Interface mutations in a minibinder designed against Pcc1

The target was the Pcc1 subunit of the KEOPS complex: MFSHGATLEFDYESDARARLIAESVTREIGEIDDDRSRTTISRSDRTVRIEIEARDVIALRAALNTWFTLVDVAEETATAGSRFV

The starting minibinder had the sequence: MIRISVNGPSSREGIEIAKSVFKALGVKDKRERMKIAEQLLGEYIENMPPEDRKLLKEIIESDD

Co-folded model of the target and the binder:
């Protein structure tokens, strides 16, 4: 039973960019979800929404740090791809 | 732009999360930190114990 939660919403400048970010981070759920936390990722228009449930504050902080890192990587990858069309 | 909210943490735990968020996102501007803290903590700030409110203010105004 998870007693702690967080909702992250990231706004992007286009639907296409939001879709790329959402697809990238969604691949990581199977690597991150465990007994300590579970994550749901969705996208609406230009917004990527990451919903985290965690058993305690330690797990929640760990999950947040992980997802911020993964979003950063996804954003860097999406930017690099657009440069080399 | 990012919007963050949390549910379940105590006010002290929420402050520690806010500090982690500022570091992870590289937010250094006091006004931007305050906006994120308000989104993250919601009404916790208005009912926060004085000692926790002081700690939050210190973290928001930190040069770290």
């Amino acid at each position: 039973m998870f007693s702690h939660g967080a909702t992250l919403e990231f706004d992007y400048e286009s639907d296409a960019r939001a879709r790329l970010i959402a697809e990238s981070v969604t691949r990581e759920i199977g690597e991150i979800d465990d007994d300590r936390s579970r994550t749901t990722i969705s996208r609406s228009d230009r917004t990527v929404r990451i919903e985290i449930e965690a058993r305690d504050v330690i797990a929640l902080r760990a999950a947040l740090n992980t997802w911020f890192t993964l979003v950063d990587v996804a954003e860097e990858t999406a930017t690099a791809g657009s440069r080399f069309v | 732009m990012i919007r963050i909210s949390v549910n379940g943490p105590s006010s002290r735990e929420g402050i520690e999360i806010a500090k982690s968020v500022f570091k992870a996102l590289g937010v250094k501007d006091k006004r931007e930190r305050m906006k994120i803290a308000e989104q993250l903590l919601g009404e916790y700030i208005e009912n926060m114990p004085p000692e926790d409110r002081k700690l939050l203010k210190e973290i928001i105004e930190s040069d770290d």

All structures and outcomes described here were computed predictions, and none was measured.

Trial 1. The mutations p.Arg3Tyr + p.Pro9Tyr replaced the binder's first-strand Arg3, which formed salt bridges with target Glu9 and Asp11, and its loop residue Pro9, which rested against target His4. Upon mutation, the complex was predicted to form far less readily, and the starting design was retained. No reliable binding arrangement emerged. Lost charge pairing was a plausible cause, but could not be separated from the bulkier loop residue.

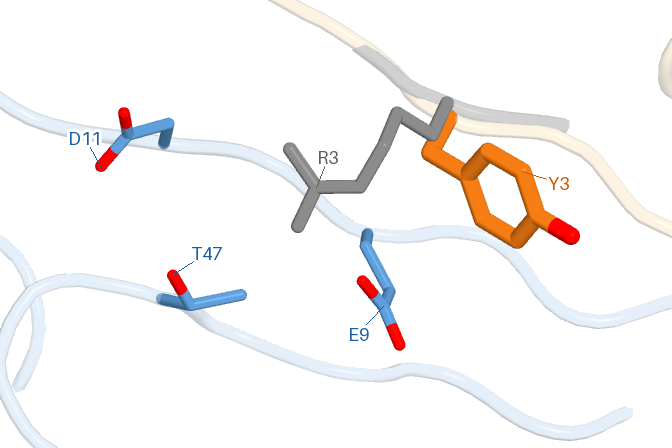
The p.Arg3Tyr site with target Glu9, Asp11 and Thr47, showing the old side chain in gray, the new one in orange and target residues in blue. Each close-up shows one of several predicted models, with close polar atoms joined by dashes; the text follows the consensus of the predictions, so the two can differ.

Trial 2. Before p.Asn7His + p.Pro9Glu + p.Leu25Val, the binder's strand residue Asn7 shared a backbone hydrogen bond with target Gly5, Pro9 met target His4, and first-helix Leu25 lay against target Phe68. In this variant, the predicted interaction was weakened, and the mutations were dropped. His7 added packing against target His4 and Gly5, but Glu9 only grazed that histidine and Val25 made no lasting contact. Reduced nonpolar contact may have outweighed the gain.

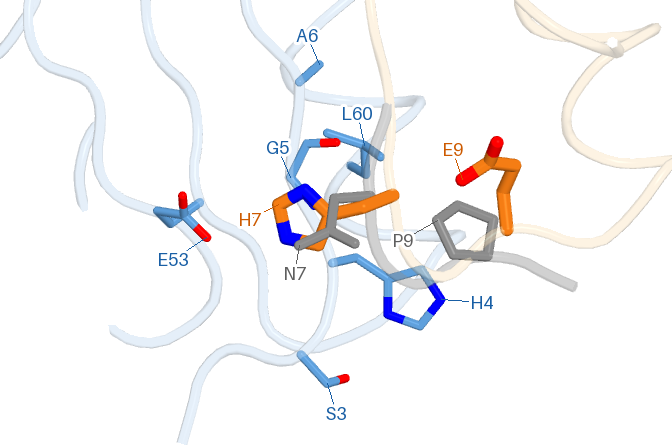
The p.Asn7His + p.Pro9Glu sites with target His4, Gly5 and Leu60.

Trial 3. The pair p.Ile2Leu + p.Pro9Leu altered the binder's strand residue Ile2, which contacted target Phe10 and Phe68, and Pro9, beside target His4. The variant was predicted to bind more tightly and became the best design so far. Both leucines kept those contacts, while Leu2 also reached target Leu8 and Leu9 reached target Leu60. Broader hydrophobic packing probably helped, although neither mutation could be credited alone.

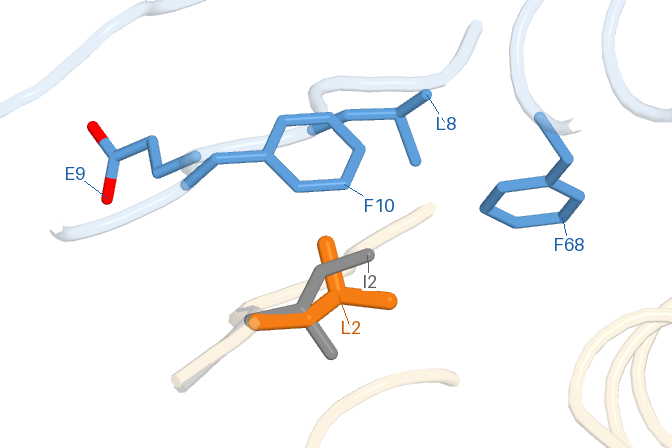
The p.Ile2Leu site with target Leu8, Phe10 and Phe68.

Trial 4. The set p.Leu2Ile + p.Asn7Glu + p.Leu9Lys changed binder Leu2, which touched target Leu8, Phe10 and Phe68, binder Asn7, at target Gly5, and binder Leu9, at target His4 and Leu60. With these mutations introduced, predicted affinity fell sharply, and they were discarded. Ile2 retained only target Phe10, Glu7 kept only its backbone bond, and Lys9 lost target Leu60. A charged side chain seemed a poor substitute for leucine beside that nonpolar residue.

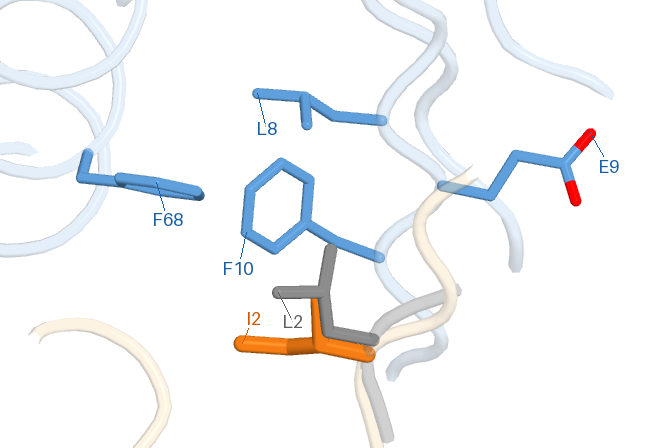
The p.Leu2Ile site with target Leu8, Phe10 and Phe68.

Trial 5. In p.Asn7Arg + p.Leu25Gln, the outgoing residues contacted target Gly5 and Phe68, respectively. Upon mutation, the complex was predicted to form about as readily, leaving the best design so far unchanged. Both contacts persisted, and Arg7 added a hydrogen bond to target Thr7. The two positions apparently tolerated these long polar side chains, unless opposing effects cancelled.

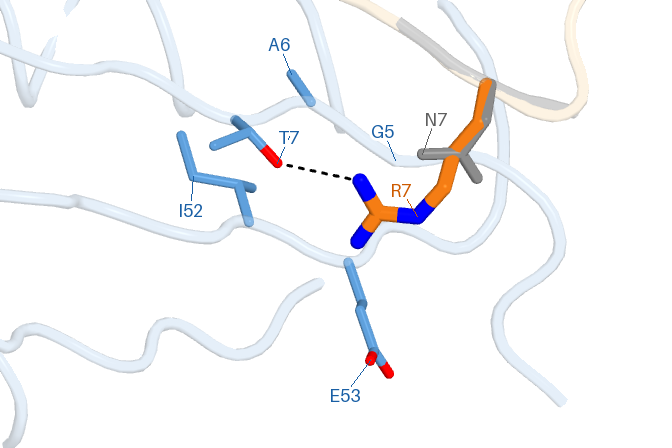
The p.Asn7Arg site with target Gly5, Thr7 and Glu53.

Trial 6. The mutations p.Met1Gly + p.Asn7Ser + p.Leu40Met replaced the binder's terminal Met1 and strand Asn7, backbone-bonded to target Asp11 and Gly5, and second-helix Leu40, which had no persistent target contact. In this variant, the predicted interaction was strengthened, and all three were carried forward. Both backbone bonds survived, Met40 gained no stable contact, and binder Leu2 lost target Leu8 and Phe68. The contacts did not explain the improvement.

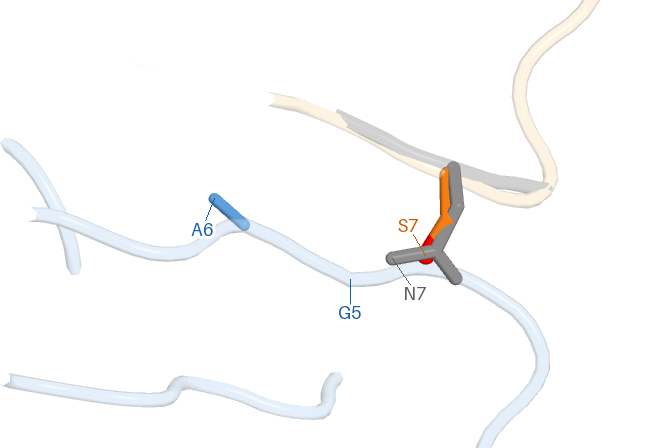
The p.Asn7Ser site with target Gly5 and Ala6.

Trial 7. The pair p.Arg3Lys + p.Glu13Ala replaced binder Arg3, salt-bridged to target Glu9 and Asp11, and the binder's first-helix Glu13, which hydrogen-bonded to target His4 and touched target Val57. The variant was predicted to bind far more loosely than the best design so far and was rejected. Lys3, although positive, kept only the backbone bond to target Glu9, while Ala13 kept only target Val57. Either loss could have mattered, and arginine's broad guanidinium group may span two carboxylates better than lysine's amine.

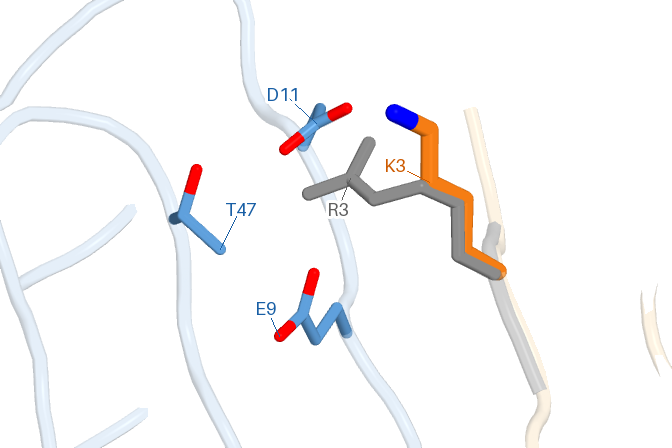
The p.Arg3Lys site with target Glu9, Asp11 and Thr47.

Trial 8. The set p.Arg3Lys + p.Ile4Leu + p.Leu25Met changed the binder's salt-bridging Arg3, its strand neighbor Ile4, against target Leu8, and Leu25, against target Phe68. With these substitutions in place, predicted affinity fell, and none was kept. Leu4 and Met25 preserved their contacts, but Lys3 again formed neither salt bridge, making it a likely contributor.

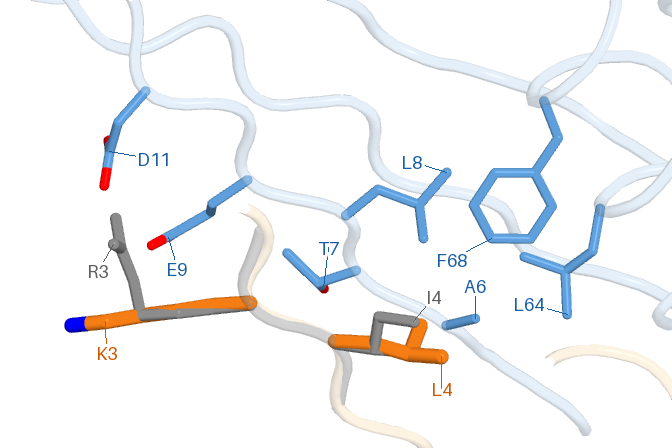
The p.Arg3Lys + p.Ile4Leu sites with target Leu8, Glu9, Asp11 and Phe68.

Trial 9. The mutations p.Arg3Met + p.Ile4Phe + p.Leu25Lys affected the same binder residues, which faced the target's acidic pair, Leu8 and Phe68, respectively. Upon mutation, the complex was predicted to form far less readily, and the variant was set aside. Phe4 additionally reached target Leu64 and Lys25 formed a salt bridge with target Asp72, but Met3 retained only its backbone bond and binder Ala24 lost target Phe68. The gains apparently could not offset those losses.

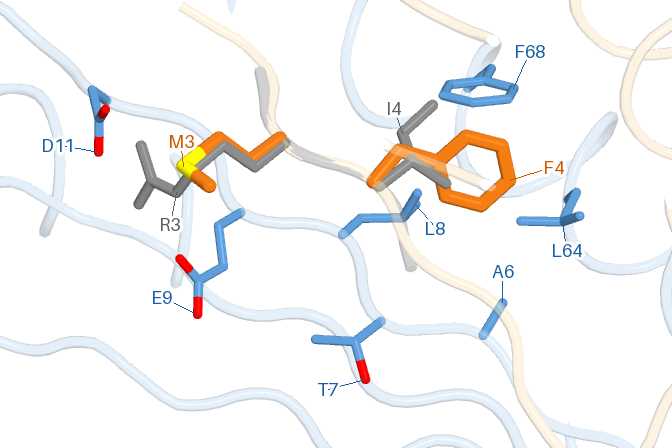
The p.Arg3Met + p.Ile4Phe sites with target Leu8, Glu9, Asp11 and Leu64.

Trial 10. Before p.Leu9Thr + p.Ser20Gln, binder Leu9 lay against target His4 and Leu60, while the binder's first-helix Ser20 touched target Arg61 and hydrogen-bonded to target Asn65. In this variant, the predicted interaction was weakened, and the pair was dropped. Gln20 hydrogen-bonded to both of serine's partners, but Thr9 scarcely reached those of leucine, and binder Ile17 lost target Leu64. Threonine was probably too short and polar to reproduce the loop's packing.

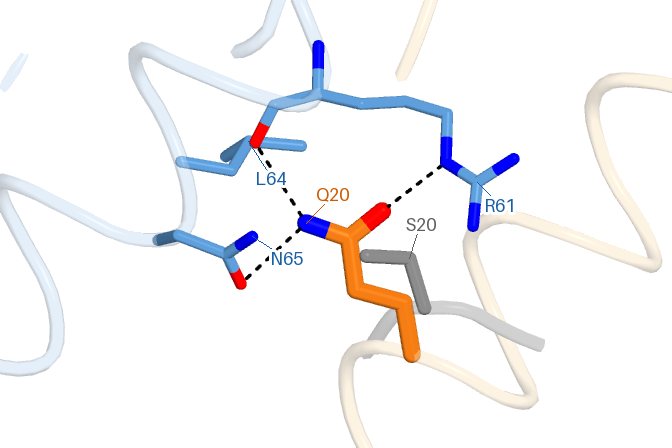
The p.Ser20Gln site with target Arg61, Leu64 and Asn65.

Trial 11. The pair p.Gly1Met + p.Ser5Thr changed the binder's terminal Gly1 and strand Ser5, whose backbones bonded to target Asp11 and Thr7. The variant was predicted to be a looser binder than the best design so far and was not adopted. Both bonds remained, Met1 added packing against target Asp11, and binder Ile4 reached target Phe68. These contacts offered no explanation, although the result agreed with trial 6, where the glycine-bearing design also fared better.

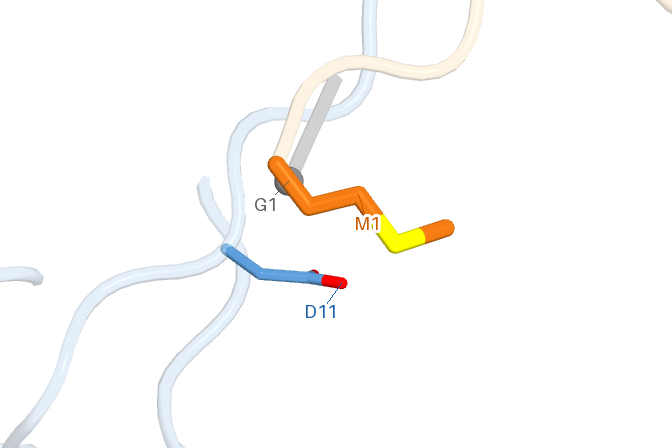
The p.Gly1Met site with target Asp11.

Trial 12. The set p.Leu2Phe + p.Glu13Lys + p.Leu25Ile replaced binder Leu2, at target Phe10, binder Glu13, at target His4 and Val57, and binder Leu25, at target Phe68. With the three introduced, predicted affinity fell steeply, and they were discarded. Phe2 added target Leu8 and Phe68, and Ile25 kept its contact, but Lys13 lost target His4. Lysine cannot accept a side-chain hydrogen bond as glutamate does, which may have contributed.

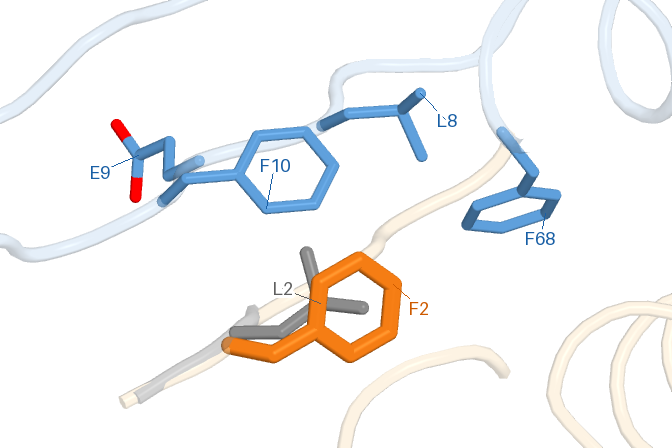
The p.Leu2Phe site with target Leu8, Phe10 and Phe68.

Trial 13. The mutations p.Gly1Ala + p.Glu13Asn + p.Glu16Trp altered binder Gly1 and Glu13, bonded to target Asp11 and His4, and the binder's first-helix Glu16, salt-bridged to target Arg61. Upon mutation, the complex was predicted to form much less readily, and the variant was rejected. Ala1 kept its bond, Asn13 lost target His4, and Trp16 lay across target Val57, Ile58 and Arg61 without charge pairing. Aromatic bulk apparently did not compensate for removing two carboxylates.

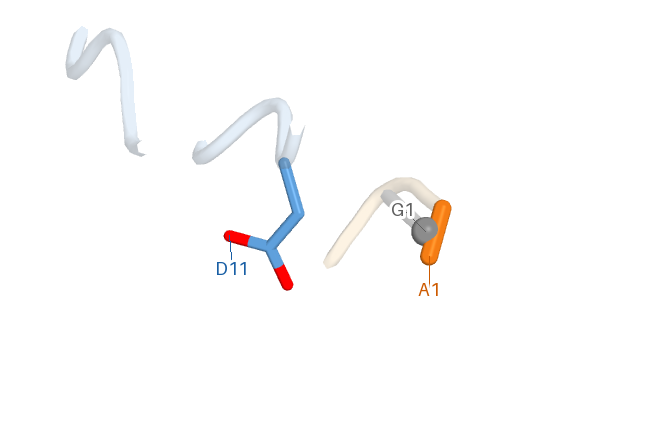
The p.Gly1Ala site with target Asp11.

Trial 14. In p.Ile4Leu + p.Leu25Ala, the outgoing residues touched target Leu8 and Phe68, respectively. The modelled interaction was weakened in this variant, which was not retained. Both contacts persisted, and binder Leu2 and Ala24 even gained others, so the cause was unclear. Alanine may have buried less surface, or leucine may have suited the strand less well than β-branched isoleucine.

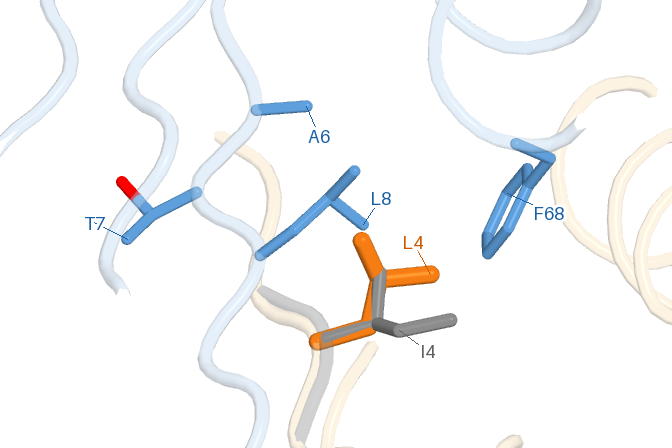
The p.Ile4Leu site with target Leu8 and Phe68.

Trial 15. The pair p.Gly14Ala + p.Ile36Met changed residues in the binder's first and second helices, neither in sustained contact with the target. The variant was predicted to be a tighter binder and became the best design so far. Neither new residue engaged the target steadily, but binder Ile4 gained target Phe68. The benefit was probably indirect: alanine favors helices more than glycine does, and methionine may have adjusted internal packing.

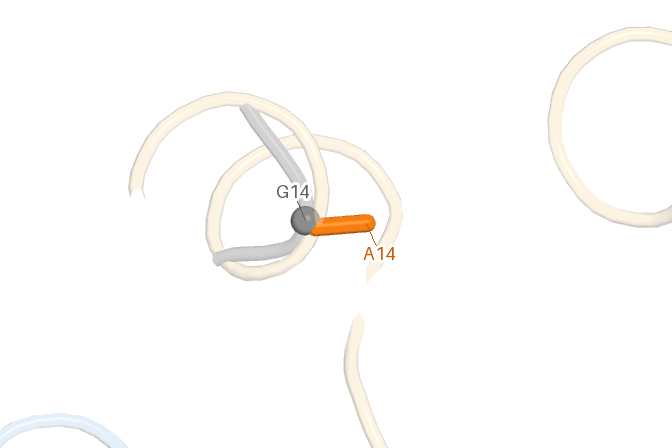
The p.Gly14Ala site, with no target residue near enough to be drawn.

Trial 16. The set p.Gly1Arg + p.Ser5Gln + p.Leu9Tyr replaced the backbone partners of target Asp11 and Thr7, together with the loop leucine against target His4 and Leu60. With these mutations in the binder, predicted affinity fell greatly, and none was carried forward. Both backbone bonds held and Tyr9 additionally touched target Gly5 and Val57, but binder Glu13 lost its hold on target His4. The large ring may have displaced that interaction, consistent with the poor result for Tyr9 in trial 1.

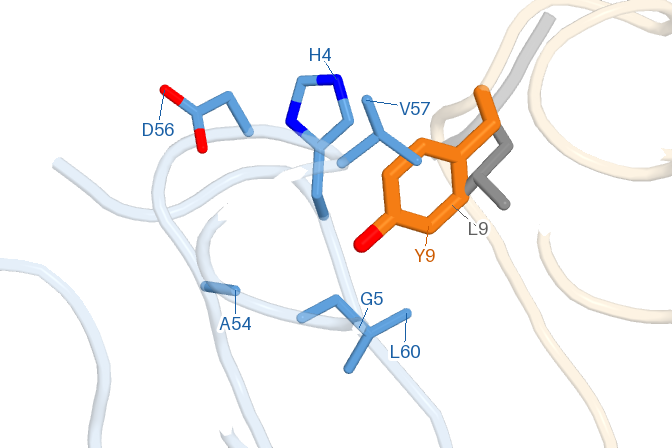
The p.Leu9Tyr site with target His4, Gly5, Val57 and Leu60.

Trial 17. The mutations p.Arg3Asn + p.Glu13Tyr replaced the arginine paired with target Glu9 and Asp11 and the glutamate bonded to target His4. Upon mutation, the complex was predicted to form far less readily, and the pair was dropped. Asn3 kept only its backbone bond and Tyr13 touched only target Val57. As in trial 7, losing both polar anchors was the likely cause.

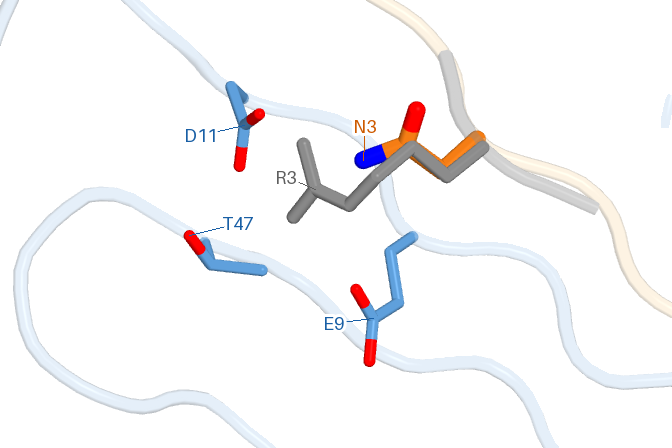
The p.Arg3Asn site with target Glu9, Asp11 and Thr47.

The best design overall came from trial 15 and was predicted to bind far better than the starting design. It carried p.Met1Gly + p.Ile2Leu + p.Asn7Ser + p.Pro9Leu + p.Gly14Ala + p.Ile36Met + p.Leu40Met, giving the sequence: GLRISVSGLSSREAIEIAKSVFKALGVKDKRERMKMAEQMLGEYIENMPPEDRKLLKEIIESDD

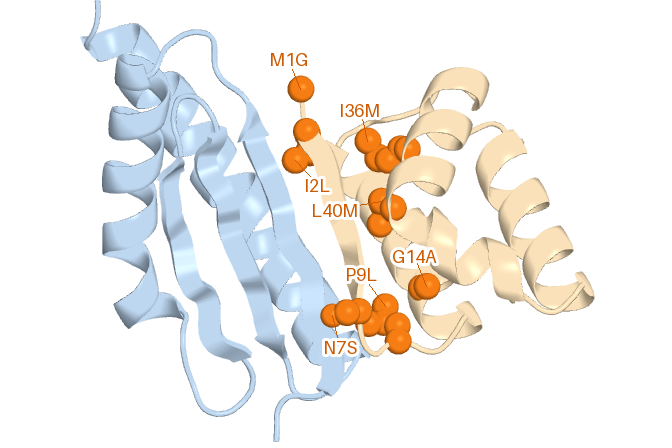
The final complex, with the target in pale blue, the binder in pale orange and side chains that differ from the start as orange spheres.

The predictions favored a binder that paired its backbone, at positions 1, 3, 5 and 7, with target Asp11, Glu9, Thr7 and Gly5. They favored Arg3 for salt bridges to target Glu9 and Asp11, Glu13 for a hydrogen bond to target His4 and, on thinner evidence, Glu16 opposite target Arg61. Aliphatic side chains supplied the packing: binder Leu2 and Ile4 against target Phe10, Leu8 and Phe68; binder Leu9 against target His4 and Leu60; binder Ile17 along the target helix from Val57 to Leu64; and binder Val21, Ala24 and Leu25 around target Phe68. Small residues at binder positions 1 and 7 and alanine at 14 accompanied improvements, although no mutation was tested alone. The predictions disfavored every variant that replaced binder Arg3, even with lysine, removed Glu13, or placed a charged, short polar or aromatic residue at position 9. Extra contacts from bulky side chains did not make up for the loss of these anchors.